The target is a bacterial HTH hxlR-type domain-containing protein.

Target sequence: MAAAFAAVGGKWKLTILYWLAHGETHFAGLRRRVDPITAKVLAEQLRELEADGLVHRDETGPVPAPVFYGLTDYGLTALPLVESVRVWGEAHLEHTGAEQACEAPRGCAHAVA

Starting minibinder: SKKEIKKKIFELKDKLEEILEEDPESDKNLDRYGYVEYLRDYVEKHDLPESGEGGGVKYTLEEVLKMLEKVEKEIEEDQ

The two are predicted to dock like this:
């Protein structure tokens, strides 16, 4: 439990991993998706994820160029965890706020579960 | 030198943070921030030669400084 929190715990890291898995590759795109994270905090989170071997950084194209971010092979092994947290979080939102947030295409009649 | 690079990095990050406080959705300056952070971490992670071609490294210290100066010029031209 403690090792998992050290690697991917906190307010931002699981969400960062989620968007990297879903096609975001640039700092600006990640900042926009992980809103309201600041640039300074995002850079710190990405550095920690890289230090733990979950994320890689590479530059792309002619300098100065956007840095490319992605999941390492090891980082991909965290995706089942990210998915489980996402699913539980969506269900939790439906449980606590379904009547206000229910605009899903399939409806929300069962959101209280 | 490495000292000169660290000073330039600090100055650029500080400037970009100020710009991003006033315009947080500037993709251009966000990507510049990420690039400056990448270069800082690269310099700290590797024992880079001052110039020439070092085995196993992408950049020399001289090349990193030139990259930082390009970022600085671009920021100044936008202002």

All structures and changes in binding here come from a computer model's predictions, not from lab measurements.

Q: What happens with the binder edits Glu25 to Asp and Asp41 to Glu? Loop residue Glu25 grazes target Arg31, while Asp41, on helix 2, forms salt bridges with target Arg47 and Arg57.

A: The design ranks lower than the start, which remains the parent. Asp25 pairs with Arg31, but Glu41 loses the Arg47 bridge and nears target Glu50. The longer acid may reach into repulsion.

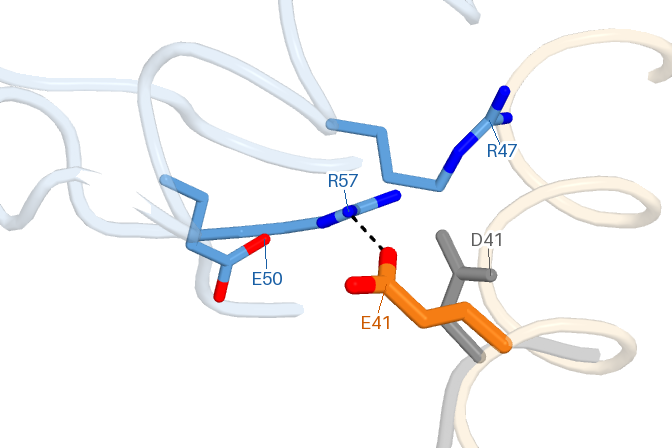
Asp41 to Glu, old side chain gray and new orange, with target Arg47, Glu50 and Arg57 in blue. Throughout, dashed lines are the polar contacts of just the one model drawn; the text goes by what most predictions agree on, which may be fewer bonds.

Q: What about Pro24 to Asn, Arg40 to Glu and Met67 to Tyr? Pro24 brushes target Arg31, Arg40 sits near the like-charged target Arg47, and Met67, on helix 3, rests on target Val63.

A: This comes out far behind in the prediction. The model cannot place the binder reliably, so contacts offer no explanation, however sensible the charge reversal looks.

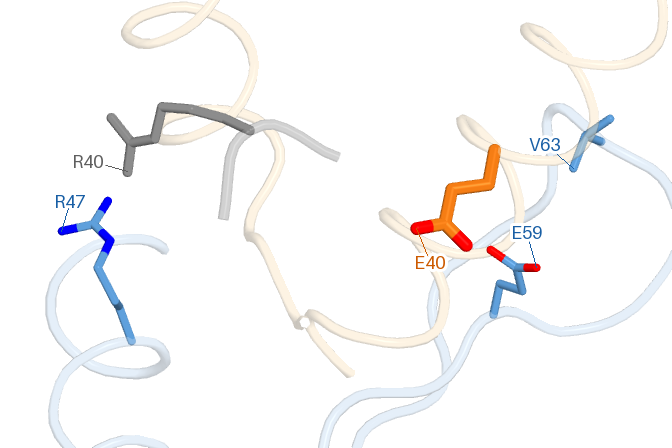
Arg40 to Glu, overlaid on the parent's pose, with target Arg47, Glu59 and Val63.

Q: How do Tyr33 to Pro, Tyr35 to Ala and Lys70 to Arg fare? Tyr33 covers target Phe27, Ala39, Lys40 and Ala43. Tyr35 meets target Val63, Pro64 and Val67, and Lys70 also touches Pro64.

A: The design is far inferior by the score, with no dependable placement. Two aromatic rings are gone, and proline probably disturbs helix 2.

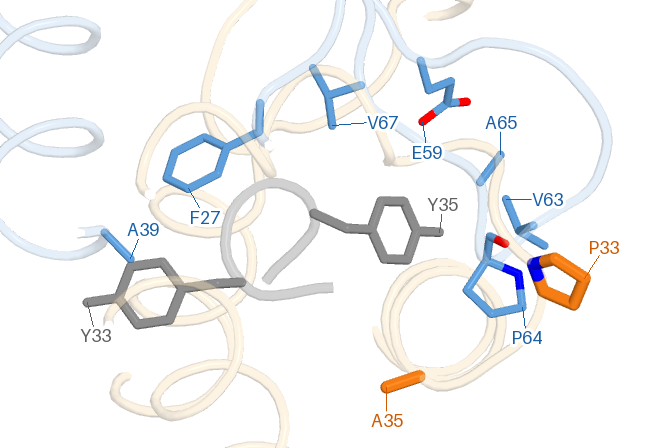
Tyr33 to Pro and Tyr35 to Ala, overlaid on the parent's pose, with target Phe27, Ala39, Val63 and Pro64.

Q: And Asp41 to Phe with Met67 to His? These replace the acid bridging target Arg47 and Arg57, and a contact with target Val63.

A: The pair ranks far lower. His67 still touches Val63, but Phe41 lies against target Glu50 and cannot form salt bridges, the likelier cost.

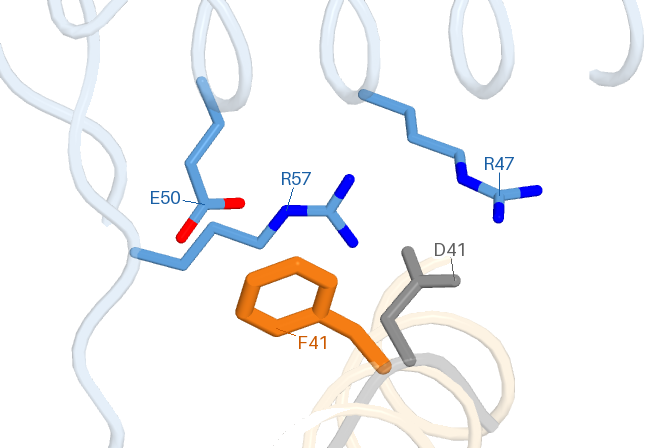
Asp41 to Phe, with target Arg47, Glu50 and Arg57.

Q: What do Gly34 to Ile and Glu37 to Asn do? On helix 2, Gly34 hardly reaches target Phe27, Val67 and Tyr69. Glu37 touches target Ala43 and pairs with target Arg47.

A: This design ranks higher and becomes the parent. Ile34 packs against Phe27, Ala43, Val67 and Tyr69, while Asn37 gives up the salt bridge. Elsewhere, binder Glu17 gains contact with target Lys40, and binder Asp31 loses a hydrogen bond. Filling a hydrophobic gap plausibly outweighs the losses, though neither edit is tested alone.

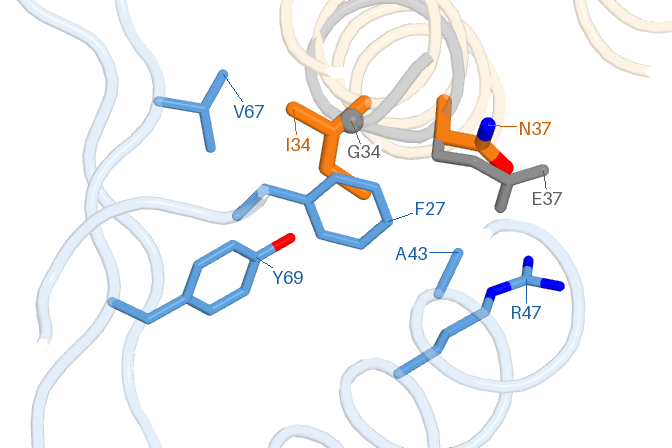
Gly34 to Ile and Glu37 to Asn, with target Phe27, Ala43, Arg47, Val67 and Tyr69.

Q: What follows from Tyr38 to Phe and Met67 to Ile? Tyr38 lies against target strand residues Arg57 and Glu59, and Met67 against target Val63.

A: By the model, binding is far less likely, and the binder's position is uncertain. Tyrosine's hydroxyl may suit those charged neighbors, or branched isoleucine may fit helix 3 poorly.

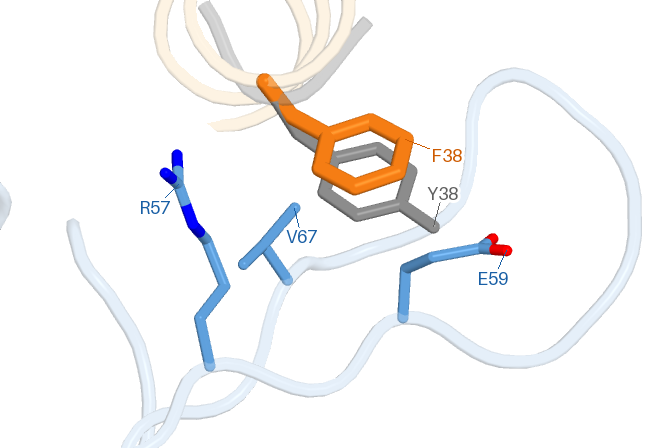
Tyr38 to Phe, with target Arg57, Glu59 and Val67.

Q: How about Glu22 to Lys and Met67 to Ala? Glu22, on helix 1, has no lasting target contact, while Met67 leans on target Val63.

A: The design comes out ahead in the prediction, and both edits carry forward. Lys22 stays off the interface, Ala67 only skims Val63, and binder Tyr59 gains packing against target Glu59. A smaller side chain may let the target's loop settle, but the charge change could also contribute.

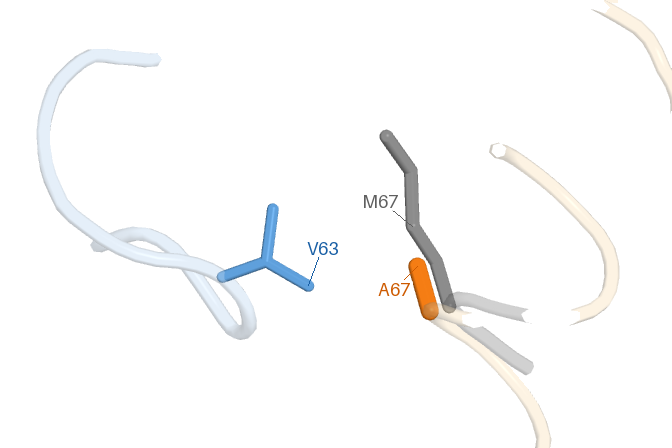
Met67 to Ala, with target Val63.

Q: What comes of Arg32 to Leu and Lys66 to Glu? Neither binder residue consistently touches the target.

A: The score is about level, so the parent stays. Leu32 reaches target Pro64, with no evident net benefit in this pairing.

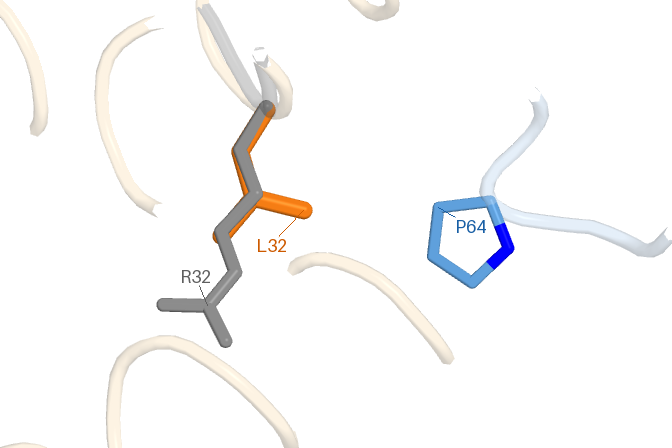
Arg32 to Leu, with target Pro64.

Q: Where do Leu30 to Val, Tyr33 to Leu and Glu74 to Phe lead? Leu30 contacts target Phe27, Ala28 and Arg31; Tyr33 contacts target Phe27, Ala39 and Lys40; Glu74 touches target Pro64.

A: The design ranks far lower, and no trustworthy complex emerges. Shrinking two side chains around Phe27 may leave that hydrophobic patch poorly covered.

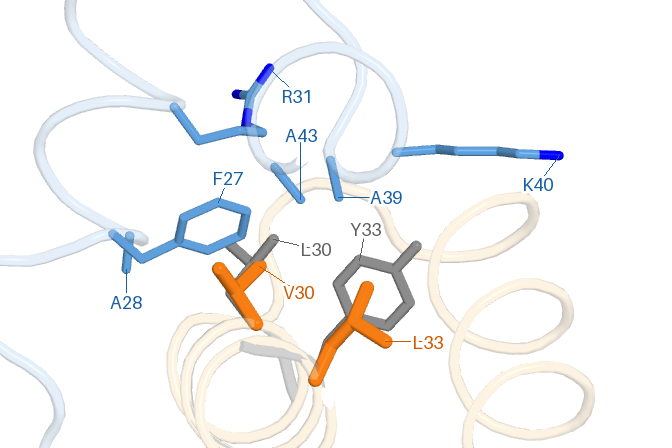
Leu30 to Val and Tyr33 to Leu, overlaid on the parent's pose, with target Phe27, Ala28, Ala39 and Lys40.

Q: What about Glu11 to Lys, Gly54 to Pro and Lys70 to Met? Only Lys70 steadily touches the target, at Val63 and Pro64.

A: This is inferior by the score. Met70 keeps only Val63, and binder Tyr59 loses its packing on target Glu59. Proline might also distort the loop carrying Tyr59.

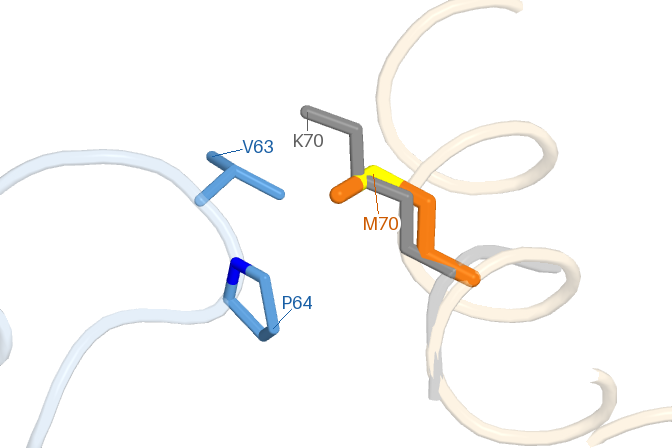
Lys70 to Met, with target Val63 and Pro64.

Q: How do Glu17 to Lys, Asp41 to Glu and Tyr59 to Val compare? Glu17 touches target Lys40, Asp41 bridges target Arg47 and Arg57, and Tyr59 hydrogen-bonds to target Glu59.

A: They fall far behind in the prediction, without a reliable docking. Lysine could repel Lys40, valine's side chain cannot hydrogen-bond, and Glu41 may again be too long.

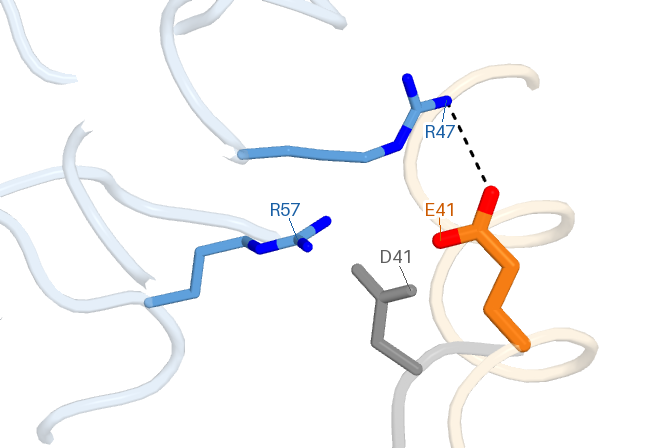
Asp41 to Glu, with target Arg47 and Arg57.

Q: And Asn29 to Leu, Arg32 to Leu and Glu62 to Lys? None of these binder residues holds a steady target contact.

A: The design is superior by the score and becomes the parent. Only Leu32 meets the target, at Pro64. That contact brought no gain alongside Lys66 to Glu, so contacts alone do not explain this. Leu29 might stabilize helix 2, or overall charge might matter.

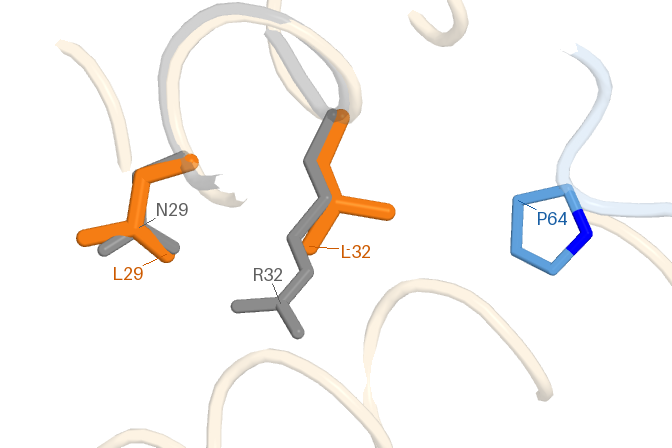
Arg32 to Leu and Asn29 to Leu, with target Pro64.

Q: What happens with Glu17 to Tyr, Tyr35 to Asn and Tyr38 to His? Glu17 meets target Lys40. Tyr35 spans target Glu59, Val63, Pro64, Ala65 and Val67, and Tyr38 rests on target Arg57 and Glu59.

A: The model finds binding far less likely. Tyr17 keeps Lys40, Asn35 hydrogen-bonds to Ala65's backbone, and His38 to Arg57 and Glu59. But Asn35 covers less surface, and binder Ile34 loses target Tyr69. New hydrogen bonds apparently cannot replace broad packing.

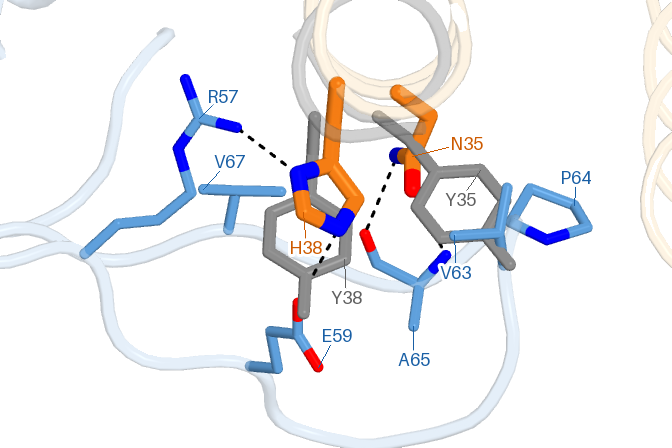
Tyr35 to Asn and Tyr38 to His, with target Arg57, Glu59, Pro64 and Ala65.

Q: What do Leu30 to Trp, Ile34 to Gly and Asn37 to Gln do? Leu30 and Ile34 share target Phe27, Ile34 also meets target Ala43, Val67 and Tyr69, and Asn37 grazes target Ala43 and Arg57.

A: The design ranks far lower. Trp30 adds target Thr38 and Ala39, and Gln37 rests on Ala43, but Gly34 scarcely touches anything. Reopening that hydrophobic gap is a likely cause.

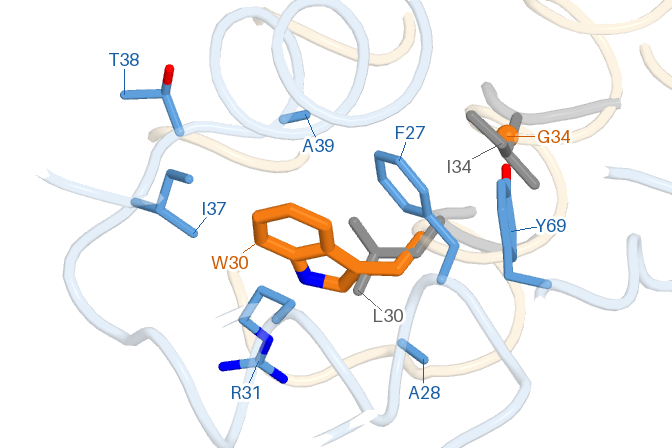
Leu30 to Trp and Ile34 to Gly, with target Phe27, Thr38, Ala39 and Tyr69.

Q: How about Asp41 to Trp, Tyr59 to Lys and Val71 to Trp? Asp41 pairs with target Arg47 and Arg57, Tyr59 bonds to target Glu59, and Val71 touches target Pro64.

A: By the score, this is far inferior, and the binding geometry is unresolved. Removing the acid probably hurts, and the tryptophans may crowd the interface.

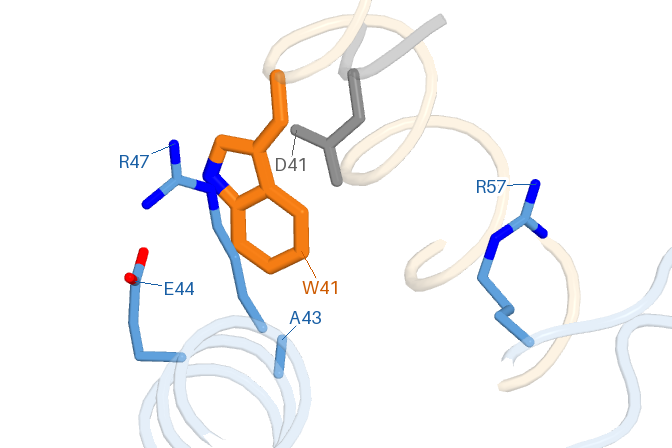
Asp41 to Trp, with target Ala43, Glu44, Arg47 and Arg57.

Q: What comes of Lys3 to Glu and Ile5 to Ala? Both sit on helix 1 without persistent target contacts.

A: The design roughly ties with the parent and is not kept. The new residues also stay clear of the target, which may be why.

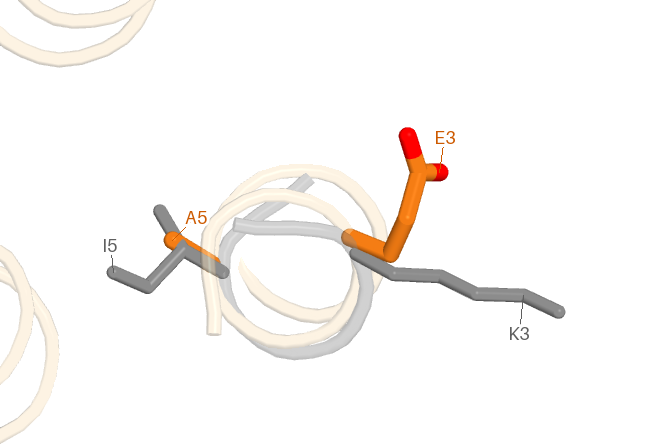
Lys3 to Glu and Ile5 to Ala, with no target residue near enough to draw.

Q: How do Tyr35 to Trp and Tyr59 to Arg fare? Tyr35 lies along the target loop around Pro64, and Tyr59 hydrogen-bonds to target Glu59.

A: They come out behind in the prediction. Trp35 adds target Pro62 and a hydrogen bond to target Ala65's backbone, and Arg59 forms a salt bridge with Glu59. However, binder Leu32 and Lys70 lose Pro64, and binder Lys58 loses its bond to Glu59's backbone. The new side chains may displace their neighbors.

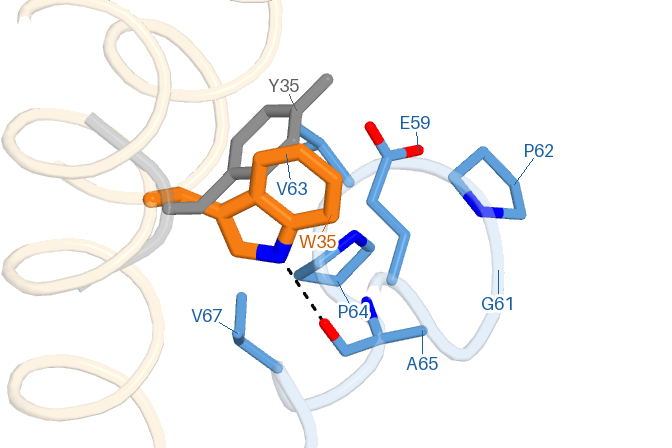
Tyr35 to Trp, with target Glu59, Pro62, Pro64 and Ala65.

Q: What about Lys58 to Tyr, Lys70 to Trp and Glu74 to Leu? Lys58 holds target Glu59 by a salt bridge and a backbone hydrogen bond. Lys70 touches target Val63 and Pro64, and Glu74 shares Pro64.

A: This design ranks far lower. Trp70 and Leu74 keep those contacts, but Tyr58 hardly reaches Glu59, and binder Tyr35 loses Glu59 and Val63. Losing lysine's polar grip is a plausible reason.

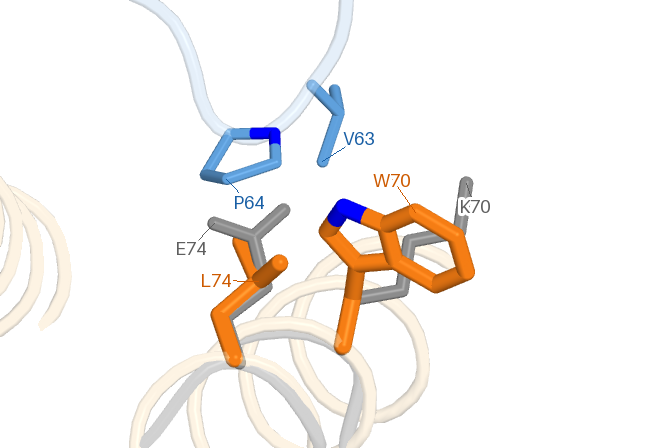
Lys70 to Trp and Glu74 to Leu, with target Val63 and Pro64.

The best design carries Glu22 to Lys, Asn29 to Leu, Arg32 to Leu, Gly34 to Ile, Glu37 to Asn, Glu62 to Lys and Met67 to Ala. It ranks far higher than the start, with a confidently predicted interface.

Final sequence: SKKEIKKKIFELKDKLEEILEKDPESDKLLDLYIYVNYLRDYVEKHDLPESGEGGGVKYTLKEVLKALEKVEKEIEEDQ

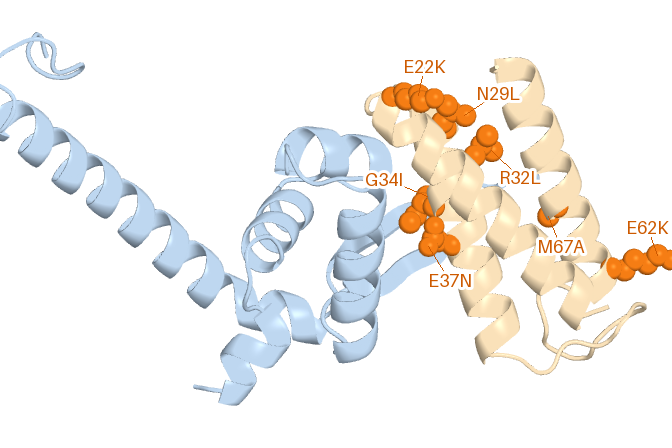
The final complex, target pale blue and binder pale orange, with side chains changed from the start as orange spheres.

For this target, the predictions favor a hydrophobic face on binder helix 2: Leu30, Tyr33 and Ile34 around target Phe27, and Tyr35 along the target's Val63 and Pro64 loop. Binder Leu32, Lys70, Val71 and Glu74 flank that loop, and a small alanine suffices at position 67.

At the charged edge, they favor a short acid, Asp41, between target Arg47 and Arg57, with Tyr38 against target Arg57 and Glu59. Binder Lys58 and Tyr59 supply positive charge and hydrogen bonds for that glutamate.

Because edits come in groups, individual roles remain inferences. Still, the predictions argue against emptying position 34, replacing the interface tyrosines, enlarging Asp41, or trading established salt bridges at positions 41 and 58 for bulky rings.